# Pairing an Antibody Fv with a Basic Helix and Strand on an FGGY Carbohydrate Kinase

The target is a segment of an FGGY family carbohydrate kinase from Burkholderiaceae, a family whose members phosphorylate sugars.

Target sequence: MFLGIDLGTTELKALLLADNGHVVGTARYPLEISRPRHRWSEQDPEDWWRATRIALATLRKNYPDAFARI

The binder is an antibody Fv, with residues numbered sequentially along each chain.

Starting VH and VL: VH: EVHLVESGGGLVQPGRSLRLSCAASGFTFSDNLMHWVRQAPGKGLEWVSDINHDGSNIGYADSVKGRFTVSRDNAKNSLYLQMNSLRGEDTAIYYCAKDLGLNAEDDDDLIQVWGQGTTVTVSS VL: DIQMTQSPILLSASVGDRVTITCRASQSVDSYVNWYQQRTNGSPRLLIYAERFRASGVPSRFSGSGSGTDFTLTINSLQPDDEADYYCQQVDADKPTTFGAGTRLEIK

Predicted structure:
Amino acid sequence: MFLGIDLGTTELKALLLADNGHVVGTARYPLEISRPRHRWSEQDPEDWWRATRIALATLRKNYPDAFARI
Amino acid sequence: EVHLVESGGGLVQPGRSLRLSCAASGFTFSDNLMHWVRQAPGKGLEWVSDINHDGSNIGYADSVKGRFTVSRDNAKNSLYLQMNSLRGEDTAIYYCAKDLGLNAEDDDDLIQVWGQGTTVTVSS
Amino acid sequence: DIQMTQSPILLSASVGDRVTITCRASQSVDSYVNWYQQRTNGSPRLLIYAERFRASGVPSRFSGSGSGTDFTLTINSLQPDDEADYYCQQVDADKPTTFGAGTRLEIK
């Protein structure tokens, strides 16, 4: 069982993968889509870590058995 | 197009039992965490229970633990709440709600929906 | 468990006003905070999820902000249809979900 993290511009997505590559479950958490008019796309690293923790906790809540086998 | 319809409410005496049902349509029910939330007359929202996609992880509010049992039947797209040993303080409108779907692949599942509610009155 | 203390309990305002409703968590919220609207005789409707993101179909006059323990819902240019009860909700994957006690918004 493997964990994948996809850090996109609009969301962080976490996924649980079986050994055969099938997706067992996903979780996502929104990220800021765009910056105000003056600055483009500067994201706080702490927001990314918070999103990651929340996504992992969501996977654990929804797929407890699969999550335990990471 | 997402719809949740609760049923099974009614007037019952203290100590009796009721079973609520929630019929779901318009989304992949078997992928979604579901909630029961209640609202006493003139009061705020109180979370009652949740259940993950396959029923392997269930939570209850302390006020109902040991008396209420949540379950689901994914083949019937249905959520249930068995309410035993009912008390006056259980009088409320009971809503089923689809979780926001942060575990969903599709952006269309990022819609949280509540049913219209079913009323439970526990009175002598 | 995380308690959500919502204020004010009752808010009276006029059409066109800017109003702010606050929730304070009893401890720092690692998960996220949502906001709901409930009109008289209606079901709750999600307005804001994850502190600041508007749900589909929610007018742009609704906005949310906050982090840690302090969260706000702001309604700019209040409309008559905004008369409702408003609730914050903290969502935690490992702890029971909790709601604030609600704010009743009345239009003068």

The site poses a problem of charge and shape. Its helices carry a crowd of basic side chains, R50, R53, R60 and K61, around small or apolar residues such as I54 and A57. Beside them runs a strand, T26 to P30, where R28 and Y29 lie close to P30, with acidic E11 nearby. A binder must therefore answer many positive charges, satisfy exposed backbone, and still find greasy surface to cover.

The starting design divides the work. VH D50 forms a salt bridge with target K61, VH N52 and H53 hydrogen-bond to the backbone of N62, and CDR-H3 runs along R28. On VL, D30, E51 and D94 pair with R53, R50 and R60, while Y32, Y49 and F53 cover the apolar patches.

All structures and outcomes here are computed, not measured; they are what a prediction model expects, and real binding may differ.

## 1. VH E105H

E105 sits in CDR-H3, where it packs against target T26. The swap exchanges an acid for a smaller-charged, aromatic imidazole.

With E105H, the binder likely ranks above the parent sequence, and the swap is carried forward. H105 itself makes only slight contact with R28. The pose shifts: VH L33 now packs on N62, VL Y49 hydrogen-bonds to the backbone of P30, and VL A50 reaches I54, while VH D107 loses its salt bridge with R28. The gain may come from this resettling rather than from the histidine's own contacts.

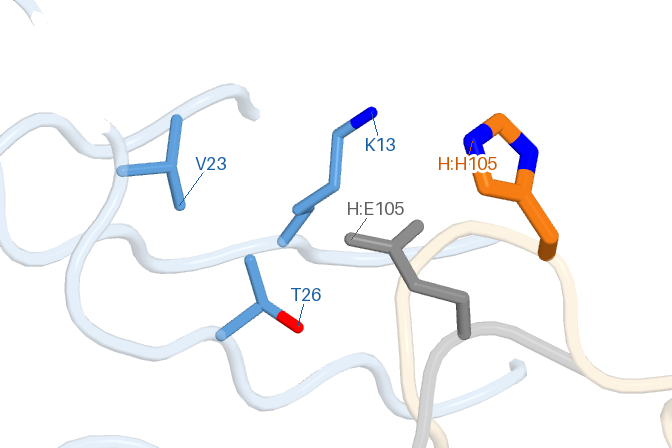
Close-up of VH E105H near target K13, V23 and T26, with the old side chain in gray, the new one in orange and the target's residues in blue. Dashes in these pictures mark polar contacts in a single prediction; the discussion ignores those that don't recur across predictions.

## 2. VH N52S + H53R

Both positions lie in CDR-H2. In the parent sequence, the N52 and H53 side chains each hydrogen-bond to the backbone of target N62 and pack on that residue; H53 also packs on Y63 and adds a bond from its own backbone to N62.

If N52S + H53R is engineered into this binder, the target is predicted to find it a far looser partner. The parent sequence stays as it was. S52 only grazes K61, and R53 keeps just the packing on Y63. Serine is shorter than asparagine, which may be why it does not recover the lost contacts, but the pair does not show which swap does the harm.

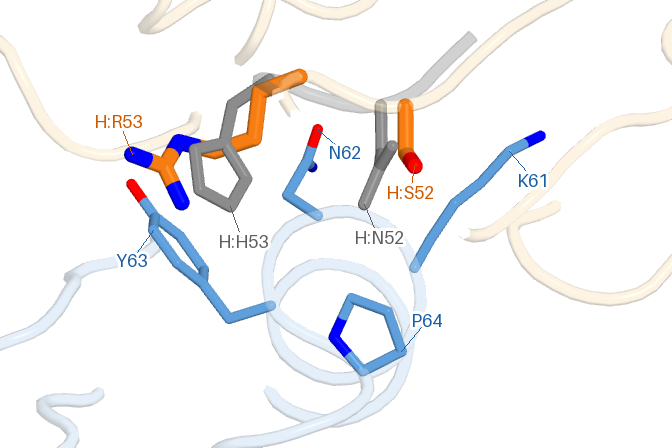
Close-up of VH H53R and N52S near target K61, N62, Y63 and P64.

## 3. VH N52I + VL Y32F + VL R52K

VH N52 again starts with its hydrogen bond to the backbone of N62. VL Y32, in CDR-L1, packs on target I54. VL R52, in CDR-L2, forms a salt bridge with D47 but lies close to the like charges of R35 and R50.

The modeled complex suggests that this triple mutant, versus the parent sequence, loosens binding to the target, so none of the three is kept. I52 still packs on N62 but has no polar group with which to replace the hydrogen bond, a likely cost. F32 packs on Y29 and I54, and K52 forms salt bridges with both E32 and D47. Those apparently sound VL contacts do not rescue the mutant, though the separate effects remain unknown.

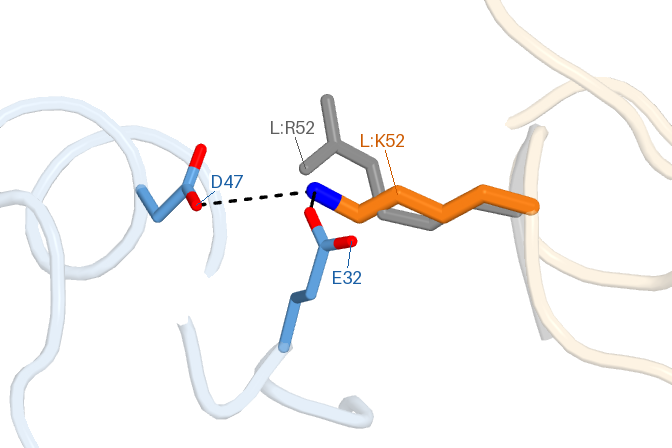
Close-up of VL R52K near target E32 and D47, with the old binder laid onto the new pose.

## 4. VH D50Q + L102I + H105W

D50, in CDR-H2, holds its salt bridge with target K61. In CDR-H3, L102 shares a backbone-to-backbone hydrogen bond with R28 and packs on R28 and P30, while H105 touches R28 only lightly.

With D50Q + L102I + H105W, the binder likely ranks below the parent sequence, which is retained. Q50 has no lasting contact with the target: a neutral amide cannot form a salt bridge with K61, and that may account for part of the loss. I102 is reduced to glancing contact with T26, R28 and T58, and W105 gains little despite its size. The three effects are not separated.

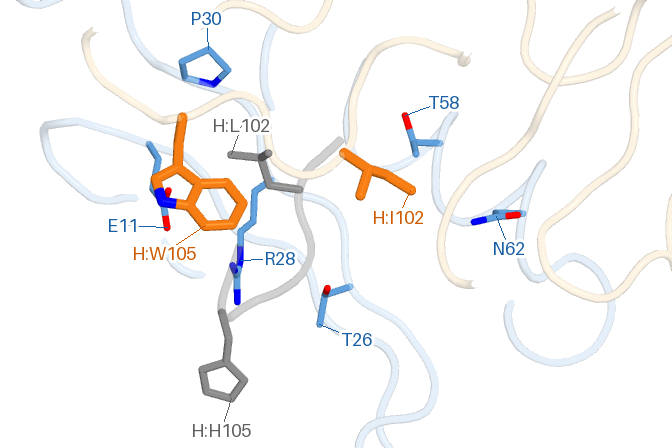
Close-up of VH L102I and H105W near target E11, T26, R28, P30, T58 and N62.

## 5. VH D50Y + VH L102F + VL Y32F

The same two VH positions change again, with D50 starting from its K61 salt bridge and L102 from its backbone bond and packing at R28. VL Y32 starts from its packing on I54.

If D50Y + L102F + Y32F is engineered into this binder, the target is expected to find it a looser partner. The parent sequence stands. Y50 packs on K61 without the charge pairing, and F102 spreads over A27, R28 and Y29 but gives up the backbone bond. F32 still packs on I54. Losing the negative charge opposite K61 is a plausible contributor, not a proven one.

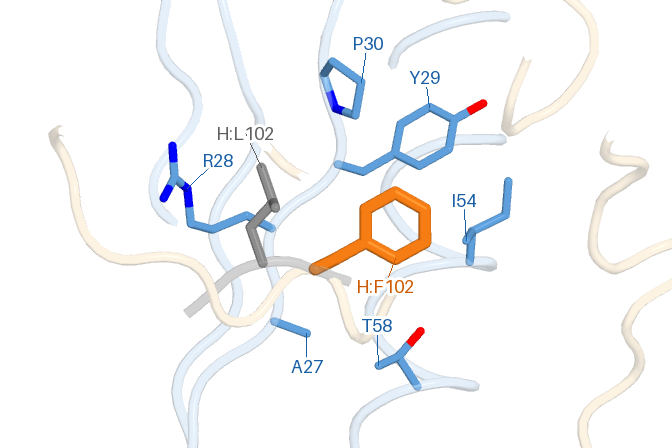
Close-up of VH L102F near target A27, R28, Y29, P30, I54 and T58.

## 6. VH H53R + VH L110Y + VL E51D

VH H53 begins with its hydrogen bonds to N62 and packing on N62 and Y63. VH L110, late in CDR-H3, has no lasting contact with the target. VL E51 forms a salt bridge with target R50.

The modeled complex suggests that this triple mutant, versus the parent sequence, tightens binding to the target. All three swaps are carried forward. R53 packs only on Y63, while D51 keeps the salt bridge with R50. Y110 is the visible newcomer, hydrogen-bonding to E11 and packing on R28 and P30. Tyrosine brings both an aromatic ring and a polar hydroxyl, so it may well help here, but the mutant does not isolate it.

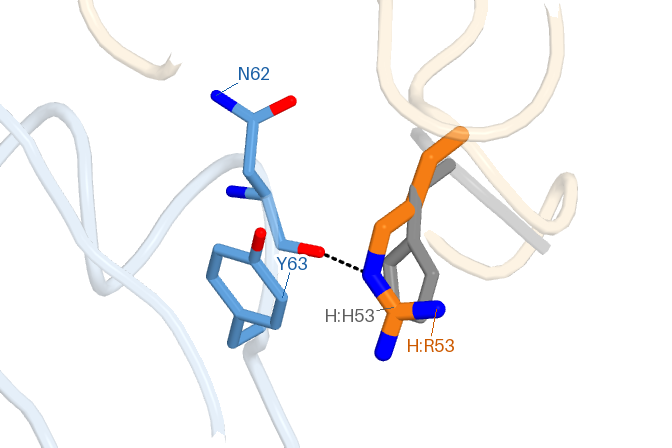
Close-up of VH H53R near target N62 and Y63.

## 7. VH D108V + VL F53K + VL D94E

VH D108 makes a hydrogen bond from its backbone to target R28. VL F53 packs on P30, L31 and E32, and VL D94, in CDR-L3, forms a salt bridge with R60.

With D108V + F53K + D94E, the binder likely ranks far below the parent sequence, which goes on unchanged. V108 has no lasting contact, and neighboring backbone bonds from VH G101 and D109 to R28 also vanish. K53 packs on P30 and hydrogen-bonds to the backbone of L31, but it replaces an aromatic ring with a charged chain and covers less apolar surface, a possible reason for the fall. E94 preserves the salt bridge with R60. No single swap can be blamed.

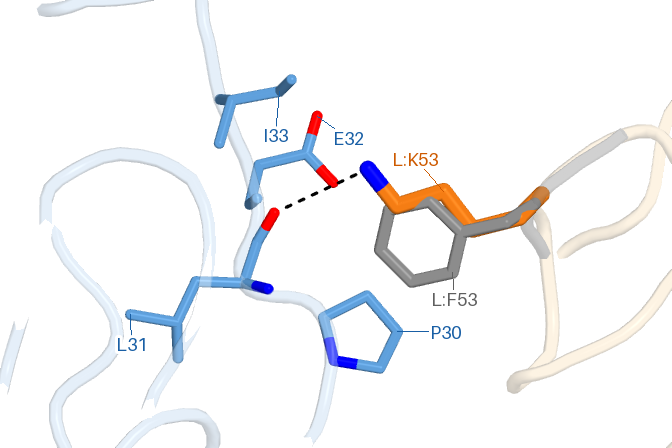
Close-up of VL F53K near target P30, L31, E32 and I33.

## 8. VH N52D + VH Y110W + VL A93K

VH N52 now hydrogen-bonds to the backbone of target K61. VH Y110 bonds to E11 and packs on R28 and P30. VL A93, in CDR-L3, packs on A57 and K61.

If N52D + Y110W + A93K is engineered into this binder, the target is predicted to find it a far looser partner, and the parent sequence remains in place. The model does not place this mutant reliably, so its new contacts cannot be read. A lysine at VL 93 would bring a positive charge to the neighborhood of K61, which may contribute, but the other two swaps are equally open to suspicion.

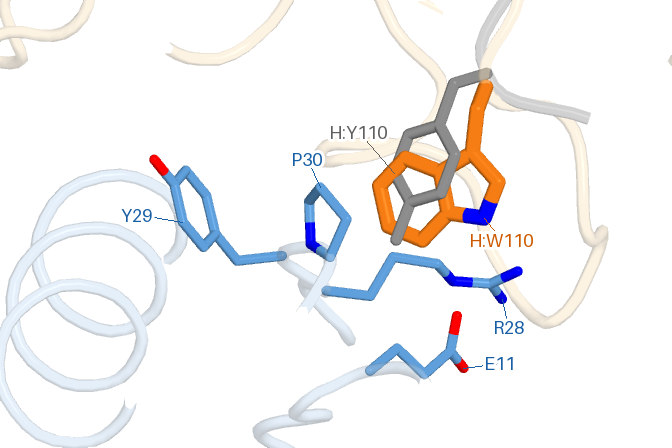
Close-up of VH Y110W near target E11, R28, Y29 and P30.

## 9. VH Y110N + VL S31N

VH Y110 starts with the hydrogen bond to E11 and the packing on R28 and P30. VL S31, in CDR-L1, hydrogen-bonds through its backbone to target R50.

The modeled complex suggests that Y110N + S31N, versus the parent sequence, loosens binding to the target; neither swap is adopted. N31 keeps the backbone bond and adds packing on I54. N110, by contrast, loses all its lasting contacts. Asparagine has no aromatic ring to cover R28 and P30, which probably explains why that contact disappears, though the pair leaves the cause of the overall loss unproven.

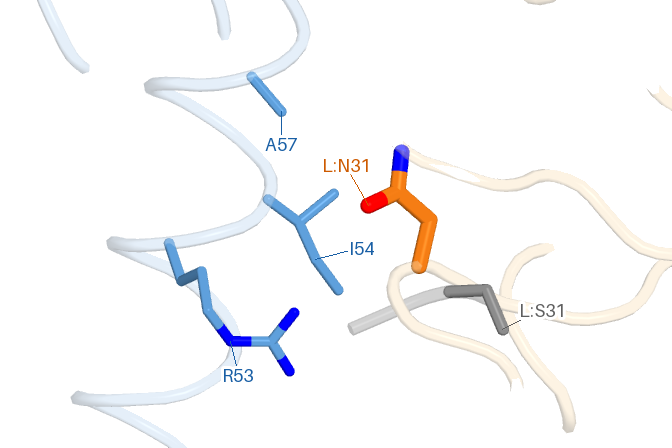
Close-up of VL S31N near target R53, I54 and A57.

## 10. VH R53P + VL A50R + VL D51W

VH R53 packs on target Y63. In CDR-L2, VL A50 packs on Y29 and P30, and VL D51 forms its salt bridge with target R50.

With R53P + A50R + D51W, the binder likely ranks far below the parent sequence, which is kept. P53 moves its packing to N62, the new VL arginine still packs on Y29 and P30, and W51 packs on Y29 and target R50. Contact survives, but the charge balance worsens: an acid leaves and a base arrives on a surface already rich in arginine. That is a reasonable inference for the group, not a verdict on any one swap.

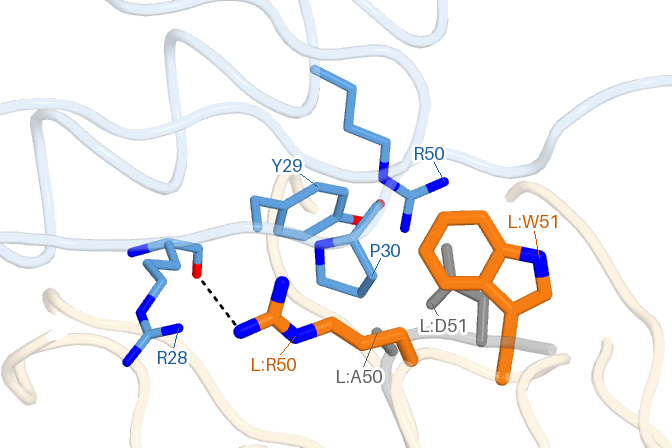
Close-up of VL A50R and D51W near target R28, Y29, P30 and R50.

## 11. VL K95P

K95 sits in CDR-L3, next to D94, and has no lasting contact with the target.

If K95P is engineered into this binder, the target is expected to find it a far looser partner. The parent sequence is unchanged. P95 has no lasting contact either. Nearby, VL A93 loses its packing on K61, while VL R52 gains a salt bridge with D47 but sits close to the like charge of R50. As a lone swap it owns the predicted loss, yet these modest contact changes do not explain its size.

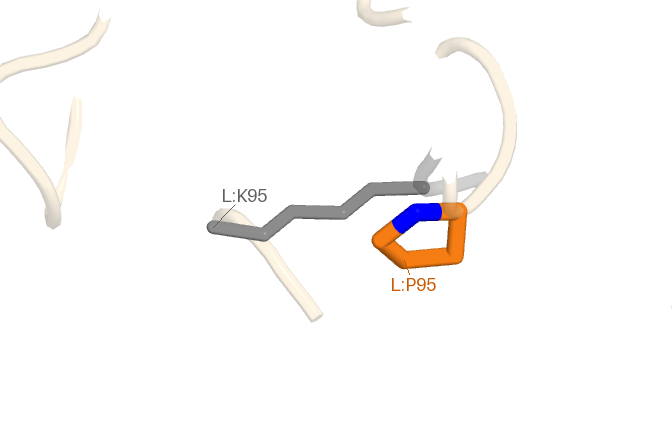
Close-up of VL K95P, with no target residue close enough to be drawn.

## 12. VH S56F + L102I

S56, in CDR-H2, only brushes target P64. L102 holds its backbone-to-backbone hydrogen bond with R28.

The modeled complex suggests that S56F + L102I, versus the parent sequence, greatly loosens binding to the target, so both are dropped. I102 retains the bond to R28 and packs on Y29. F56 finds no lasting partner, leaving a large apolar ring with nothing on the target to cover, a possible liability. VH D109 also loses its backbone bond to R28, and VL A93 its packing on K61. The pair does not divide the blame.

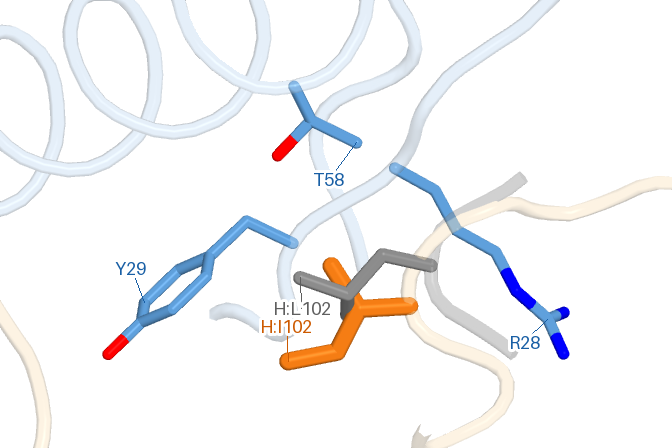
Close-up of VH L102I near target R28, Y29 and T58.

## 13. VH D108F

D108 hydrogen-bonds through its backbone to target R28.

With D108F, the binder likely ranks alongside the parent sequence, and the aspartate is retained. F108 touches R28 only lightly. Since nothing else changes, that one backbone bond seems to matter little to the prediction, perhaps because other CDR-H3 residues still engage R28.

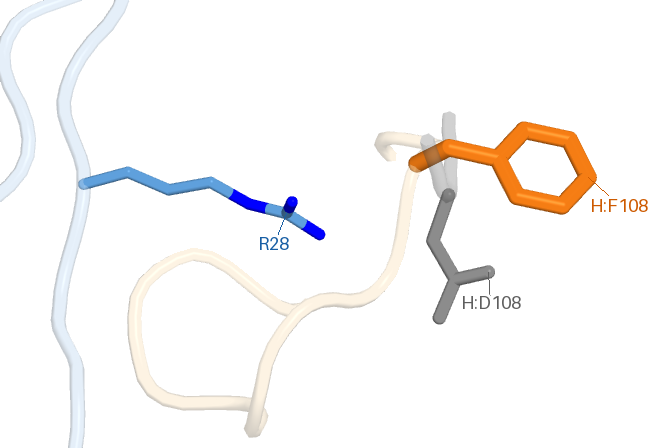
Close-up of VH D108F near target R28.

## 14. VH N57H

N57, in CDR-H2, hydrogen-bonds through its side chain to the backbone of target K61.

If N57H is engineered into this binder, the target is predicted to find it an unchanged partner. The asparagine stays. H57 packs on K61 instead of bonding to its backbone, and VL A93 loses its packing on the same lysine. The histidine ring's packing may roughly compensate for what is lost.

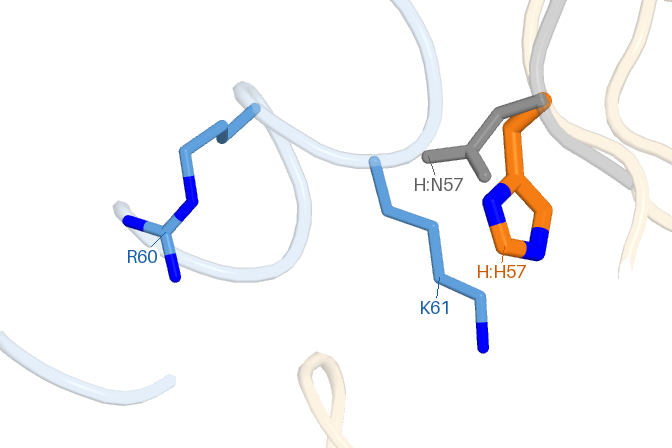
Close-up of VH N57H near target R60 and K61.

## 15. VH D106Q

D106, in CDR-H3, forms a salt bridge with target K13.

The modeled complex suggests that D106Q, versus the parent sequence, does not change binding to the target, and the aspartate remains. Q106 is neutral and has no lasting contact, so the salt bridge disappears without a visible penalty. This charge pair probably contributes little.

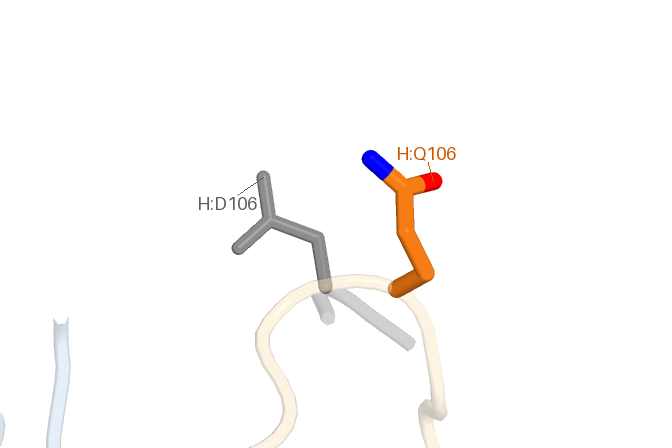
Close-up of VH D106Q, with the old binder laid onto the new pose and no target residue close enough to be drawn.

## 16. VH L33I + A104S

L33, in CDR-H1, packs on target K61. A104, in CDR-H3, makes only slight contact with T26 and R28.

With L33I + A104S, the binder likely ranks above the parent sequence, and both swaps are carried forward. I33 packs on K61 and N62, and S104 hydrogen-bonds to T26 through its backbone. VH D31 and R53 also gain backbone bonds to N62, and L102 packs on T58. Isoleucine keeps the apolar character of leucine, which suits this packing role, but the model does not say which swap matters more.

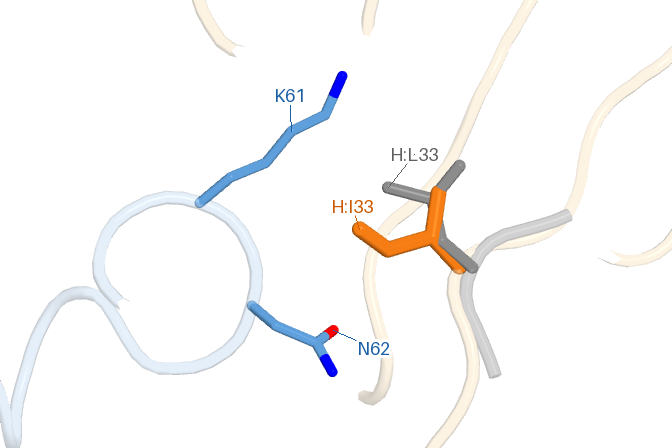
Close-up of VH L33I near target K61 and N62.

## The final design

The last mutant is the overall best, predicted to bind far better than the starting design. It carries L33I, R53, S104, H105 and Y110 in VH, and D51 in VL.

Final VH and VL: VH: EVHLVESGGGLVQPGRSLRLSCAASGFTFSDNIMHWVRQAPGKGLEWVSDINRDGSNIGYADSVKGRFTVSRDNAKNSLYLQMNSLRGEDTAIYYCAKDLGLNSHDDDDYIQVWGQGTTVTVSS VL: DIQMTQSPILLSASVGDRVTITCRASQSVDSYVNWYQQRTNGSPRLLIYADRFRASGVPSRFSGSGSGTDFTLTINSLQPDDEADYYCQQVDADKPTTFGAGTRLEIK

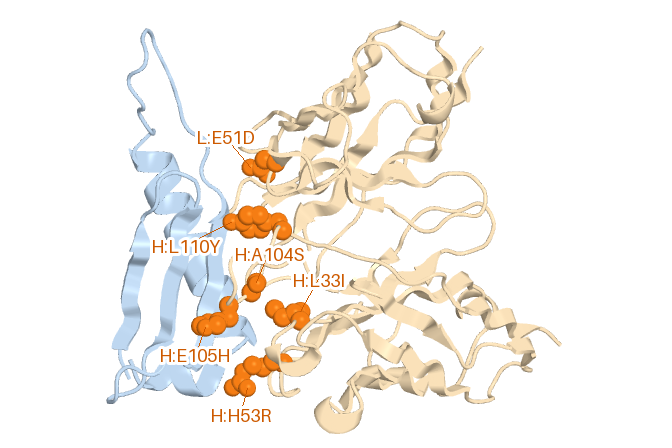
The whole final complex, with the target in pale blue, the binder in pale orange and the side chains that differ from the start as orange spheres.

## What this target wants from a binder

The predictions favor acids set against the basic helices. VH D50 faces K61, and VL D30, D51 and D94 face R53, R50 and R60. Both neutral replacements of D50 belong to weaker mutants, as does the tryptophan at VL 51, though always in company. Not every acid earns its place: VH D106 can become glutamine with no predicted cost, and replacing VH E105 with histidine is favorable on its own.

Around K61 and N62, CDR-H2 appears to want a side chain that can hydrogen-bond to backbone. Serine, isoleucine and aspartate at VH 52 all appear in losing mutants, so asparagine is the safer choice. VH 57 is more tolerant, accepting histidine. VH 53 depends on context: arginine appears in one losing and one winning combination, and in the final model it bonds to and packs on N62. An apolar residue at VH 33 suits the same patch.

Along the strand, VH 110 favors tyrosine, which combines packing on R28 and P30 with a hydrogen bond to E11; tryptophan and asparagine both fall in weaker mutants. Leucine at VH 102 is also best left alone on this evidence, while VH 108 tolerates phenylalanine. On VL, Y32, Y49, A50 and F53 cover Y29, P30 and their neighbors, and small or aromatic side chains fit that role.

What to avoid is added positive charge facing this basic surface, as in the losing mutants with lysine at VL 53 or 93 or arginine at VL 50, although none was tested alone. The clearest single warning is proline at VL 95: a residue without direct contact can still matter greatly to the predicted binding.